A binder for this site has to satisfy oily and polar chemistry at once. The target, a response regulator receiver domain-containing protein from Oxalobacteraceae, offers helices and loops where methionine and phenylalanine sit among amides and charges of both signs. Covering the oily groups risks cutting their polar neighbors off from water. All structures and changes in binding here are computed, with nothing measured.

The target sequence: MNQTITPAAANASVAPLRIFLVEDSLAVRDLMIDTLKEIPGVIFAGFAEEEADALKKINAESFDVLILDIELKQGNGMNLLRTLAESHKPLNSLKIIFSNNVSNAFRRAGEKYGVRFFFDKSSEFTKLRDLLAALGTGLPDH

The starting 90-residue minibinder, our first baseline: VSGRDLTLEEAYELFREAVRAVGIPDDPEEAPRDLREAFIAEGYPREEVDGNMKVHDDMDTPADKLVVLAFLARMLKRHIEAKRRAEGQQ

Predicted structure:
């Protein structure tokens, strides 16, 4: 649950965390954007619906968090992750898988490719939201 | 926690069901080649097919390899269905 009544838009003037979303469902993408835009300290800075477009955009600029679906109509998120892990240019982005029906086989593969978190779309959206909220509050005050 | 480990038998049944849905024999030794050829025949980008075969190769256990093969077969099925809708023909 978001911690504030004024979501991420109110905090956008201070270096918010830039989130990149790879998702080919317009309905899922719109739901994620609508739900998460109220989180202070984060913005959705880009998206892609296909593996090749995602790779191009991720290579062209910096993002703090990558949220990736494994199942795409064109391409897949696991091969995107493998390709990024083999890149000569290291990424400091936090990599998150957000996908349906994910087996431990894909969790193990994702960990090899640098994924830190795995969330099931059907049951773990709230956990994803809570993680992003925690990241958006960012800095220790003390 | 987002799942459990499948036994080899459970992984094989998942694999068998998935490949049968796209008309591919349920032989794990041949399925990587059969899937690769089927993807290419259906016009899937070759570089992405090759990358998906490397994901399969990266799995450490036979059960995990079968899970990836099942996933690839379902991906092929979705590709074929999307292609048929886009062609919208007689």
């Amino acid at each position: 649950m978001n911690q504030t009544i004024t979501p991420a838009a109110a905090n956008a003037s201070v270096a918010p965390l830039r989130i990149f979303l790879v998702e080919d469902s317009l309905a899922v993408r719109d739901l994620m954007i609508d739900t998460l835009k109220e989180i202070p300290g984060v913005i959705f800075a880009g998206f892609a619906e296909e593996e090749a477009d995602a790779l191009k955009k991720i290579n062209a600029e910096s993002f703090d968090v990558l949220i990736l679906d494994i199942e795409l109509k064109q391409g897949n998120g696991m091969n995107l992750l493998r390709t990024l892990a083999e890149s000569h240019k290291p990424l400091n982005s936090l990599k998150i898988i957000f996908s349906n029906n994910v087996s431990n086989a894909f969790r193990r593969a994702g960990e090899k490719y640098g994924v830190r978190f795995f969330f099931d779309k059907s049951s773990e959206f709230t956990k994803l939201r809570d993680l992003l909220a925690a990241l958006g509050t960012g800095l220790p005050d003390h | 926690v987002s799942g459990r480990d499948l036994t080899l038998e459970e992984a094989y049944e998942l694999f068998r069901e998935a490949v049968r849905a796209v008309g591919i024999p349920d032989d794990p030794e041949e399925a990587p080649r059969d899937l690769r050829e089927a993807f290419i025949a259906e016009g899937y980008p070759r570089e992405e097919v090759d990358g998906n075969m490397k994901v399969h190769d990266d799995m450490d256990t036979p059960a995990d390899k079968l899970v990836v093969l099942a996933f690839l077969a379902r991906m092929l099925k979705r590709h074929i269905e999307a292609k048929r809708r886009a062609e919208g023909q007689q």

Every change is made to the binder and judged against the baseline, the best design so far.

## Glu48 to Met

Is Glu48 to Met expected to enhance affinity or reduce it? The prediction is a reduction. On the binder's third helix, Glu48 hydrogen-bonds to target Gln74, despite lying near the like charge of target Glu51. Methionine rests against both but cannot keep that bond, and binder Met75 loses its packing on target Asn76. Those losses seem to outweigh any relief from repulsion.

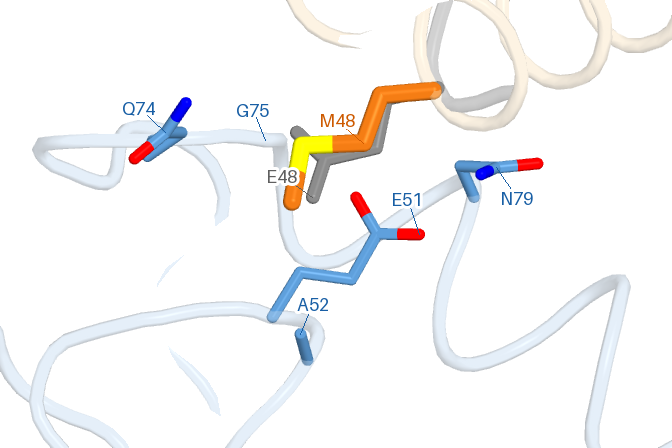
Glu48 to Met beside target Glu51 and Gln74, with the old side chain gray, the new one orange and target residues blue. The close-ups each come from a single predicted structure, whose polar contacts are dashed; some don't hold up in repeat predictions, and the text doesn't count them.

## Gly3 to Gln

Does Gly3 to Gln sacrifice binding strength? No, predicted strength is about the same. This loop residue hydrogen-bonds to target Asn104 through its backbone, which glutamine does too. Binder Tyr44 gains packing on target Gln74, to no clear benefit, and the baseline keeps glycine.

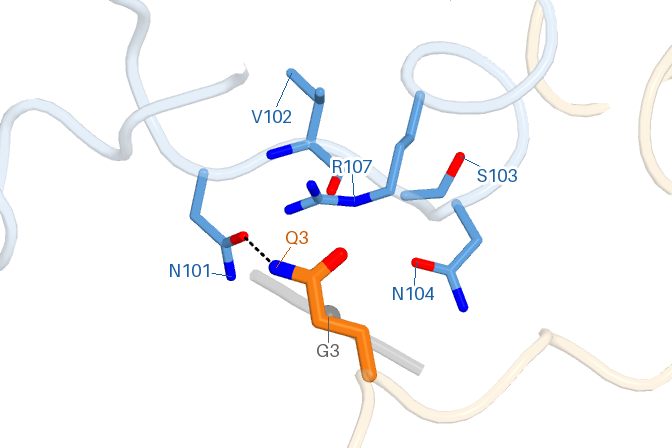
Gly3 to Gln near target Val102, Ser103 and Asn104.

## Ser2 to Asp

Does Ser2 to Asp make this a weaker binder? It is predicted to be stronger, in fact. Both residues only graze target Val102 from the binder's opening loop, so the contacts do not explain the gain. Asp2 joins the baseline.

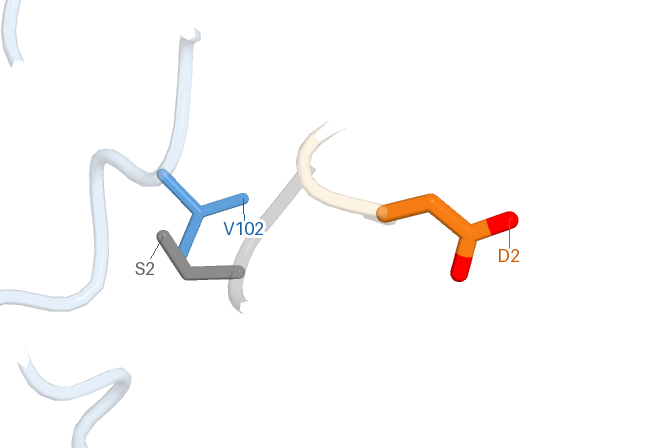
Ser2 to Asp near target Val102, with the old binder laid onto the new pose.

## Val67 to Ala

Should Val67 to Ala raise affinity or lower it? It is expected to lower it sharply. Valine, on the binder's fourth helix, sits against target Ala105. Alanine only brushes Ala105 and its neighbor Phe106, probably leaving a nonpolar space underfilled.

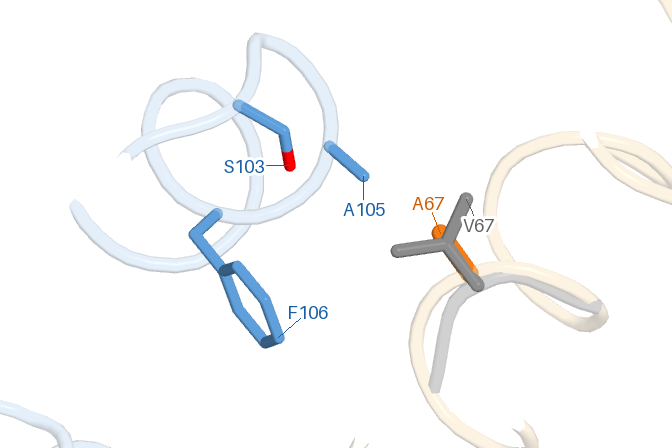
Val67 to Ala beside target Ala105 and Phe106.

## Asp2 to Met

Does Asp2 to Met cost binding strength? Yes, the prediction is a loss. Aspartate's faint touch on target Val102 gives way to no lasting contact at all. This loop position may prefer a short polar residue to a long oily one.

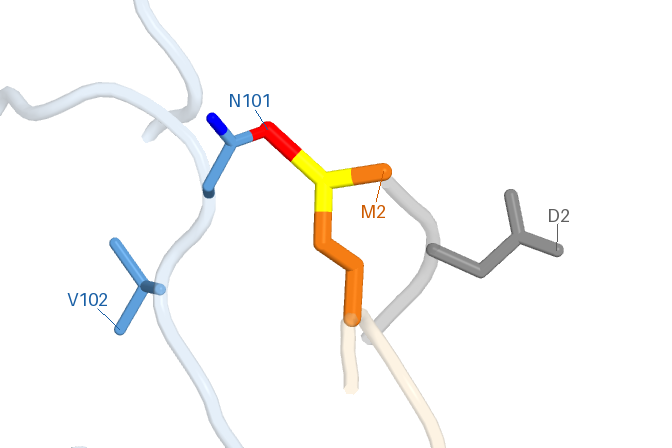
Asp2 to Met near target Asn101 and Val102.

## Tyr44 to Phe

Would Tyr44 to Phe weaken the binder? Yes, it is predicted to be much weaker. In this baseline the loop tyrosine only skims target Gln74 and Gly75, though it hydrogen-bonds to the Gly75 backbone in the starting design. Without the hydroxyl, the ring has no steady target contact, and binder Glu48 loses its bond to Gln74. The hydroxyl may help organize this polar corner.

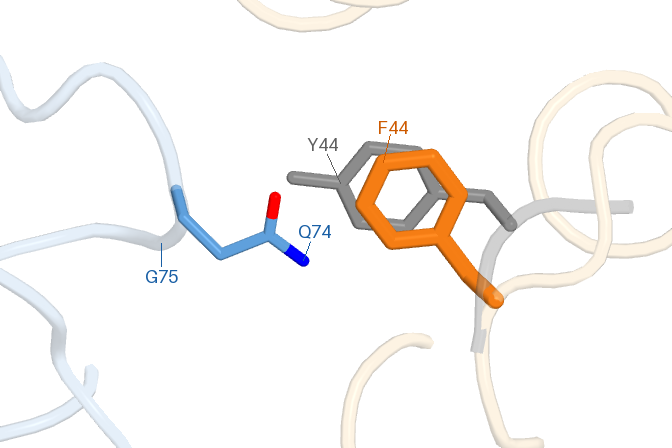
Tyr44 to Phe beside target Gln74 and Gly75.

## Val67 to Met

Is Val67 to Met expected to help affinity or hurt it? The expected loss is large. Methionine lies against target Ala105 just as valine does, so the contacts alone give no reason. Since alanine also fares badly, the space probably suits valine's compact, branched shape.

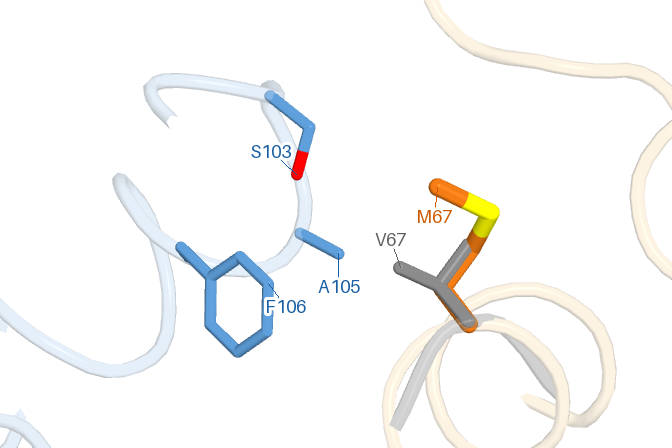
Val67 to Met beside target Ala105 and Phe106.

## Gly3 to Asn

Does Gly3 to Asn give up binding strength? Yes, computed strength falls. The backbone bond to target Asn104 survives, leaving the drop unexplained. Glutamine is tolerated here, so merely having a side chain is unlikely to be the problem.

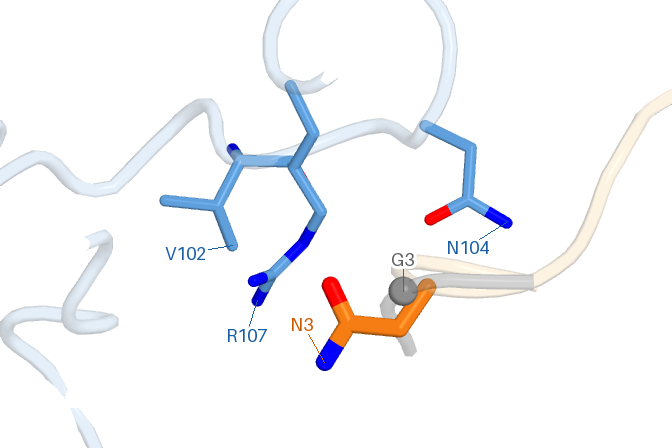
Gly3 to Asn near target Val102, Asn104 and Arg107.

## Asn52 to Phe

Is the binder weaker with Asn52 changed to Phe? Yes, far weaker in the prediction. Asparagine, on the binder's third helix, hydrogen-bonds to target Asn76. With phenylalanine, the complex cannot be modelled reliably, so its contacts are uncertain. Plausibly, a bulky ring crowds the site while depriving Asn76 of a partner.

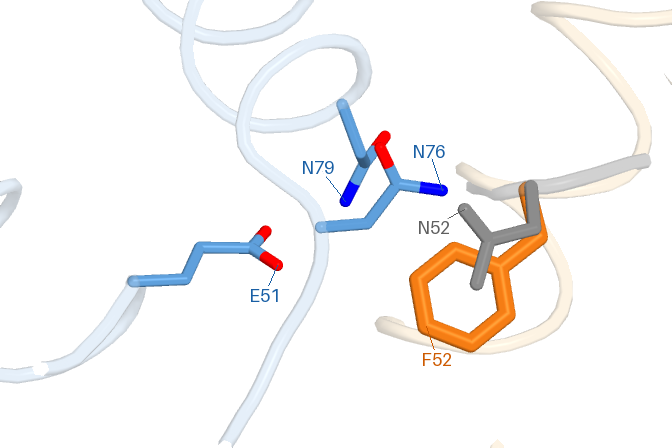
Asn52 to Phe near target Glu51, Asn76 and Asn79.

## Glu48 to Met alongside Asp2

Now that the baseline carries Asp2, is Glu48 to Met expected to enhance or reduce affinity? It is expected to reduce it, this time greatly. Methionine lies against target Glu51, Gln74 and Gly75, but the hydrogen bond to Gln74 is gone. Extra packing appears to be a poor substitute.

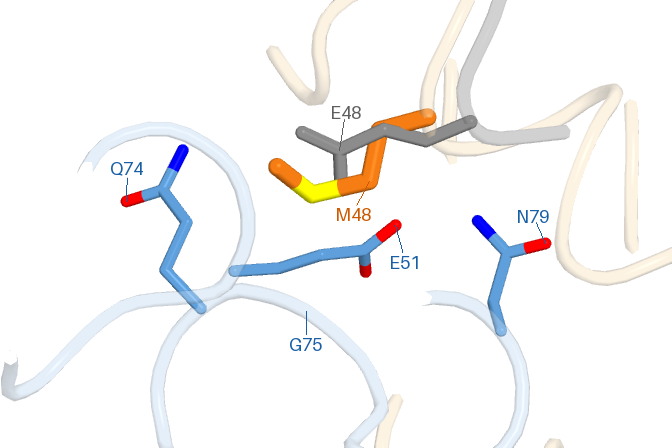
Glu48 to Met among target Glu51, Gln74 and Gly75.

## Glu48 to Asn

Does Glu48 to Asn sacrifice strength? Yes, a great deal of predicted strength. Asparagine is polar but shorter: it makes no bond to target Gln74 and just grazes target Glu51. Binder Val55 also loses its packing on target Arg82. Taken with methionine, this suggests the position needs both reach and hydrogen bonding.

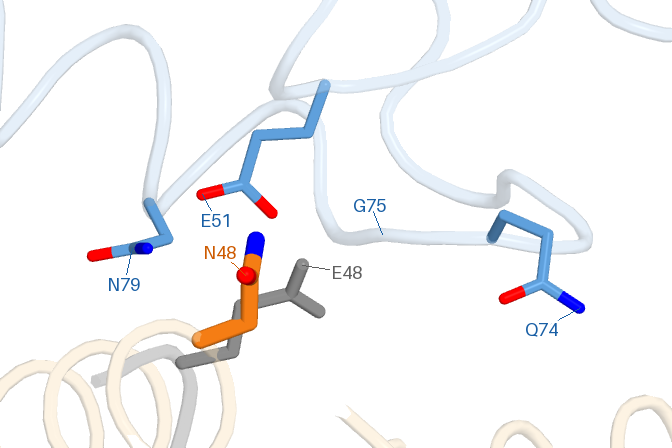
Glu48 to Asn near target Glu51 and Gln74.

## Met75 to Gln

Might Met75 to Gln leave us with a weaker binder? No, the prediction is a stronger one. In the baseline, this methionine on the fourth helix hardly meets target Gly75 and Asn76. Glutamine hydrogen-bonds to the Gly75 backbone and to Asn76, and nestles against the latter, while binder Val67 gains packing on target Phe106. An amide of similar length seems to suit this polar loop, and Gln75 enters the baseline.

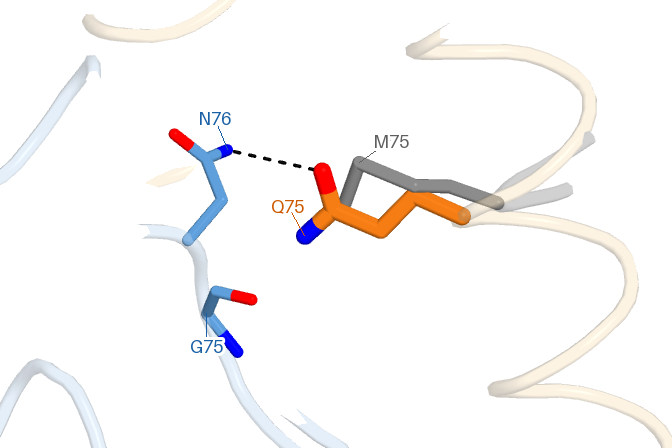
Met75 to Gln beside target Gly75 and Asn76.

## Asp5 to Ser

Which way is Asp5 to Ser expected to move affinity? Steeply down. From the binder's opening loop, aspartate rests on target Asn104 and forms a salt bridge with target Arg108. Serine hydrogen-bonds to Asn104 but gives up the bridge, and binder Gly3 loses its backbone bond to Asn104. The charge pair probably anchors this loop.

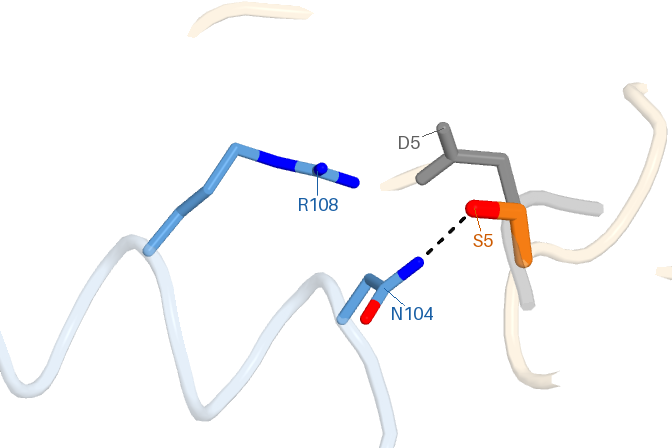
Asp5 to Ser beside target Asn104 and Arg108.

## Asp58 to Leu

Does Asp58 to Leu come at the expense of binding strength? Yes, the predicted cost is heavy. On the binder's third helix, Asp58 hydrogen-bonds to target Tyr113 and makes a backbone hydrogen bond with target Lys112. The leucine design yields no trustworthy pose, but a likely cause is that an oily side chain cannot partner the tyrosine hydroxyl.

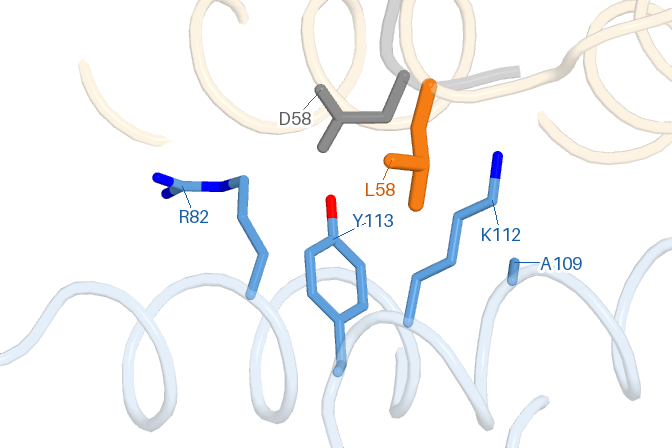
Asp58 to Leu near target Arg82, Lys112 and Tyr113.

## Val68 to Phe

Does Val68 to Phe make for a weaker binder? On the contrary, it is predicted to be stronger. From the fourth helix, valine scarcely reaches target Phe106, whereas phenylalanine packs against both Phe106 and target Met78. Binder Met59 gains packing on target Ala105, though binder Val67 loses it on Phe106. The ring probably fills spare nonpolar space, and Phe68 joins the baseline.

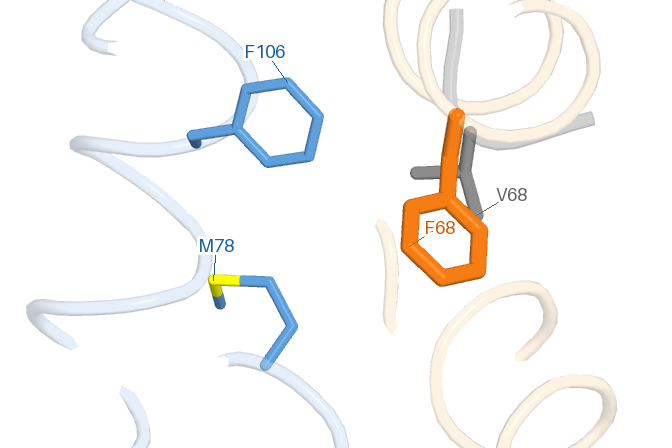
Val68 to Phe beside target Met78 and Phe106.

## Gln75 to Lys

Is Gln75 to Lys expected to improve affinity or diminish it? The expectation is a decline. Lysine keeps glutamine's bond to the target Gly75 backbone and adds bonds to the backbones of target Leu72 and Lys73, but drops the one to target Asn76. Binder Tyr44 loses its packing on target Gln74 and its bond to Gly75, and binder Phe68 loses contact with target Met78. The new bonds apparently do not repay that disruption, so glutamine stays.

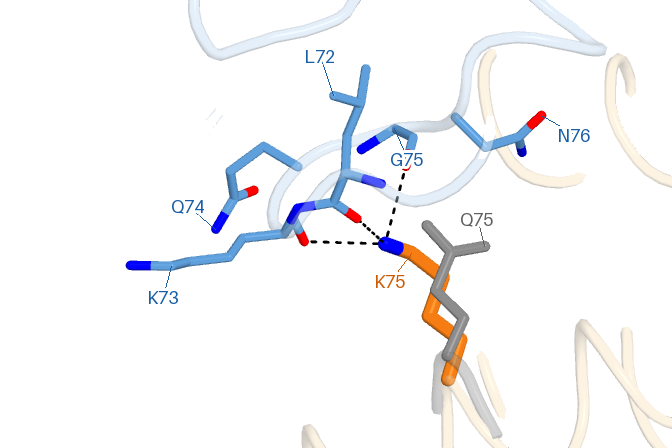
Gln75 to Lys along the target loop from Leu72 to Asn76.

## What this target wants

The best design combines Ser2 to Asp, Met75 to Gln and Val68 to Phe. It is predicted to bind far better than the start, with a confidently modelled interface.

Its sequence: VDGRDLTLEEAYELFREAVRAVGIPDDPEEAPRDLREAFIAEGYPREEVDGNMKVHDDMDTPADKLVFLAFLARQLKRHIEAKRRAEGQQ

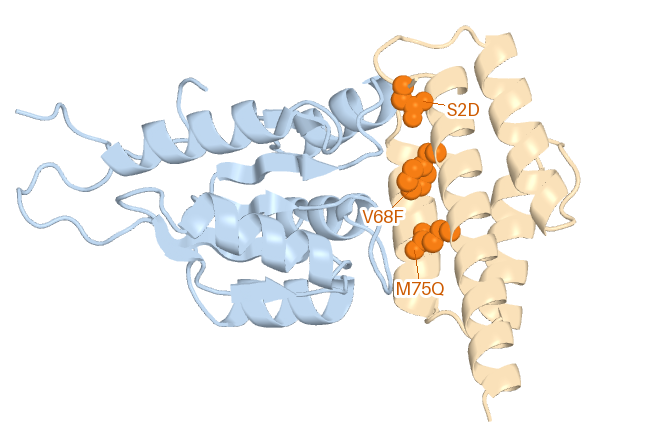
The final complex, with the target pale blue, the binder pale orange and side chains that differ from the start as orange spheres.

The predictions favor nonpolar side chains sized to their spaces: compact Val67 against target Ala105, and aromatic Phe68 against target Met78 and Phe106. Binder Val55, Met59 and Phe71 add further packing, though no design tests them.

Around this patch, the predictions favor well-placed polar groups. Facing the target loop from Gln74 to Asn76, the binder does best with Tyr44's hydroxyl, Glu48's long carboxylate and the amides of Asn52 and Gln75. Binder Asp5 pairs with target Arg108, and binder Asp58 with target Tyr113. The untested Asp60 and Asp64 add salt bridges to target Lys112 and Arg108, respectively. Aspartate is favored at binder position 2 for unclear reasons, and position 3 accepts glycine or glutamine more readily than asparagine.

The predictions argue against swapping these polar partners for oily or shorter residues, resizing Val67, or adding hydrogen bonds that unsettle neighboring contacts. Even a nearby like charge, as at binder Glu48, can be worth tolerating for the bond that comes with it.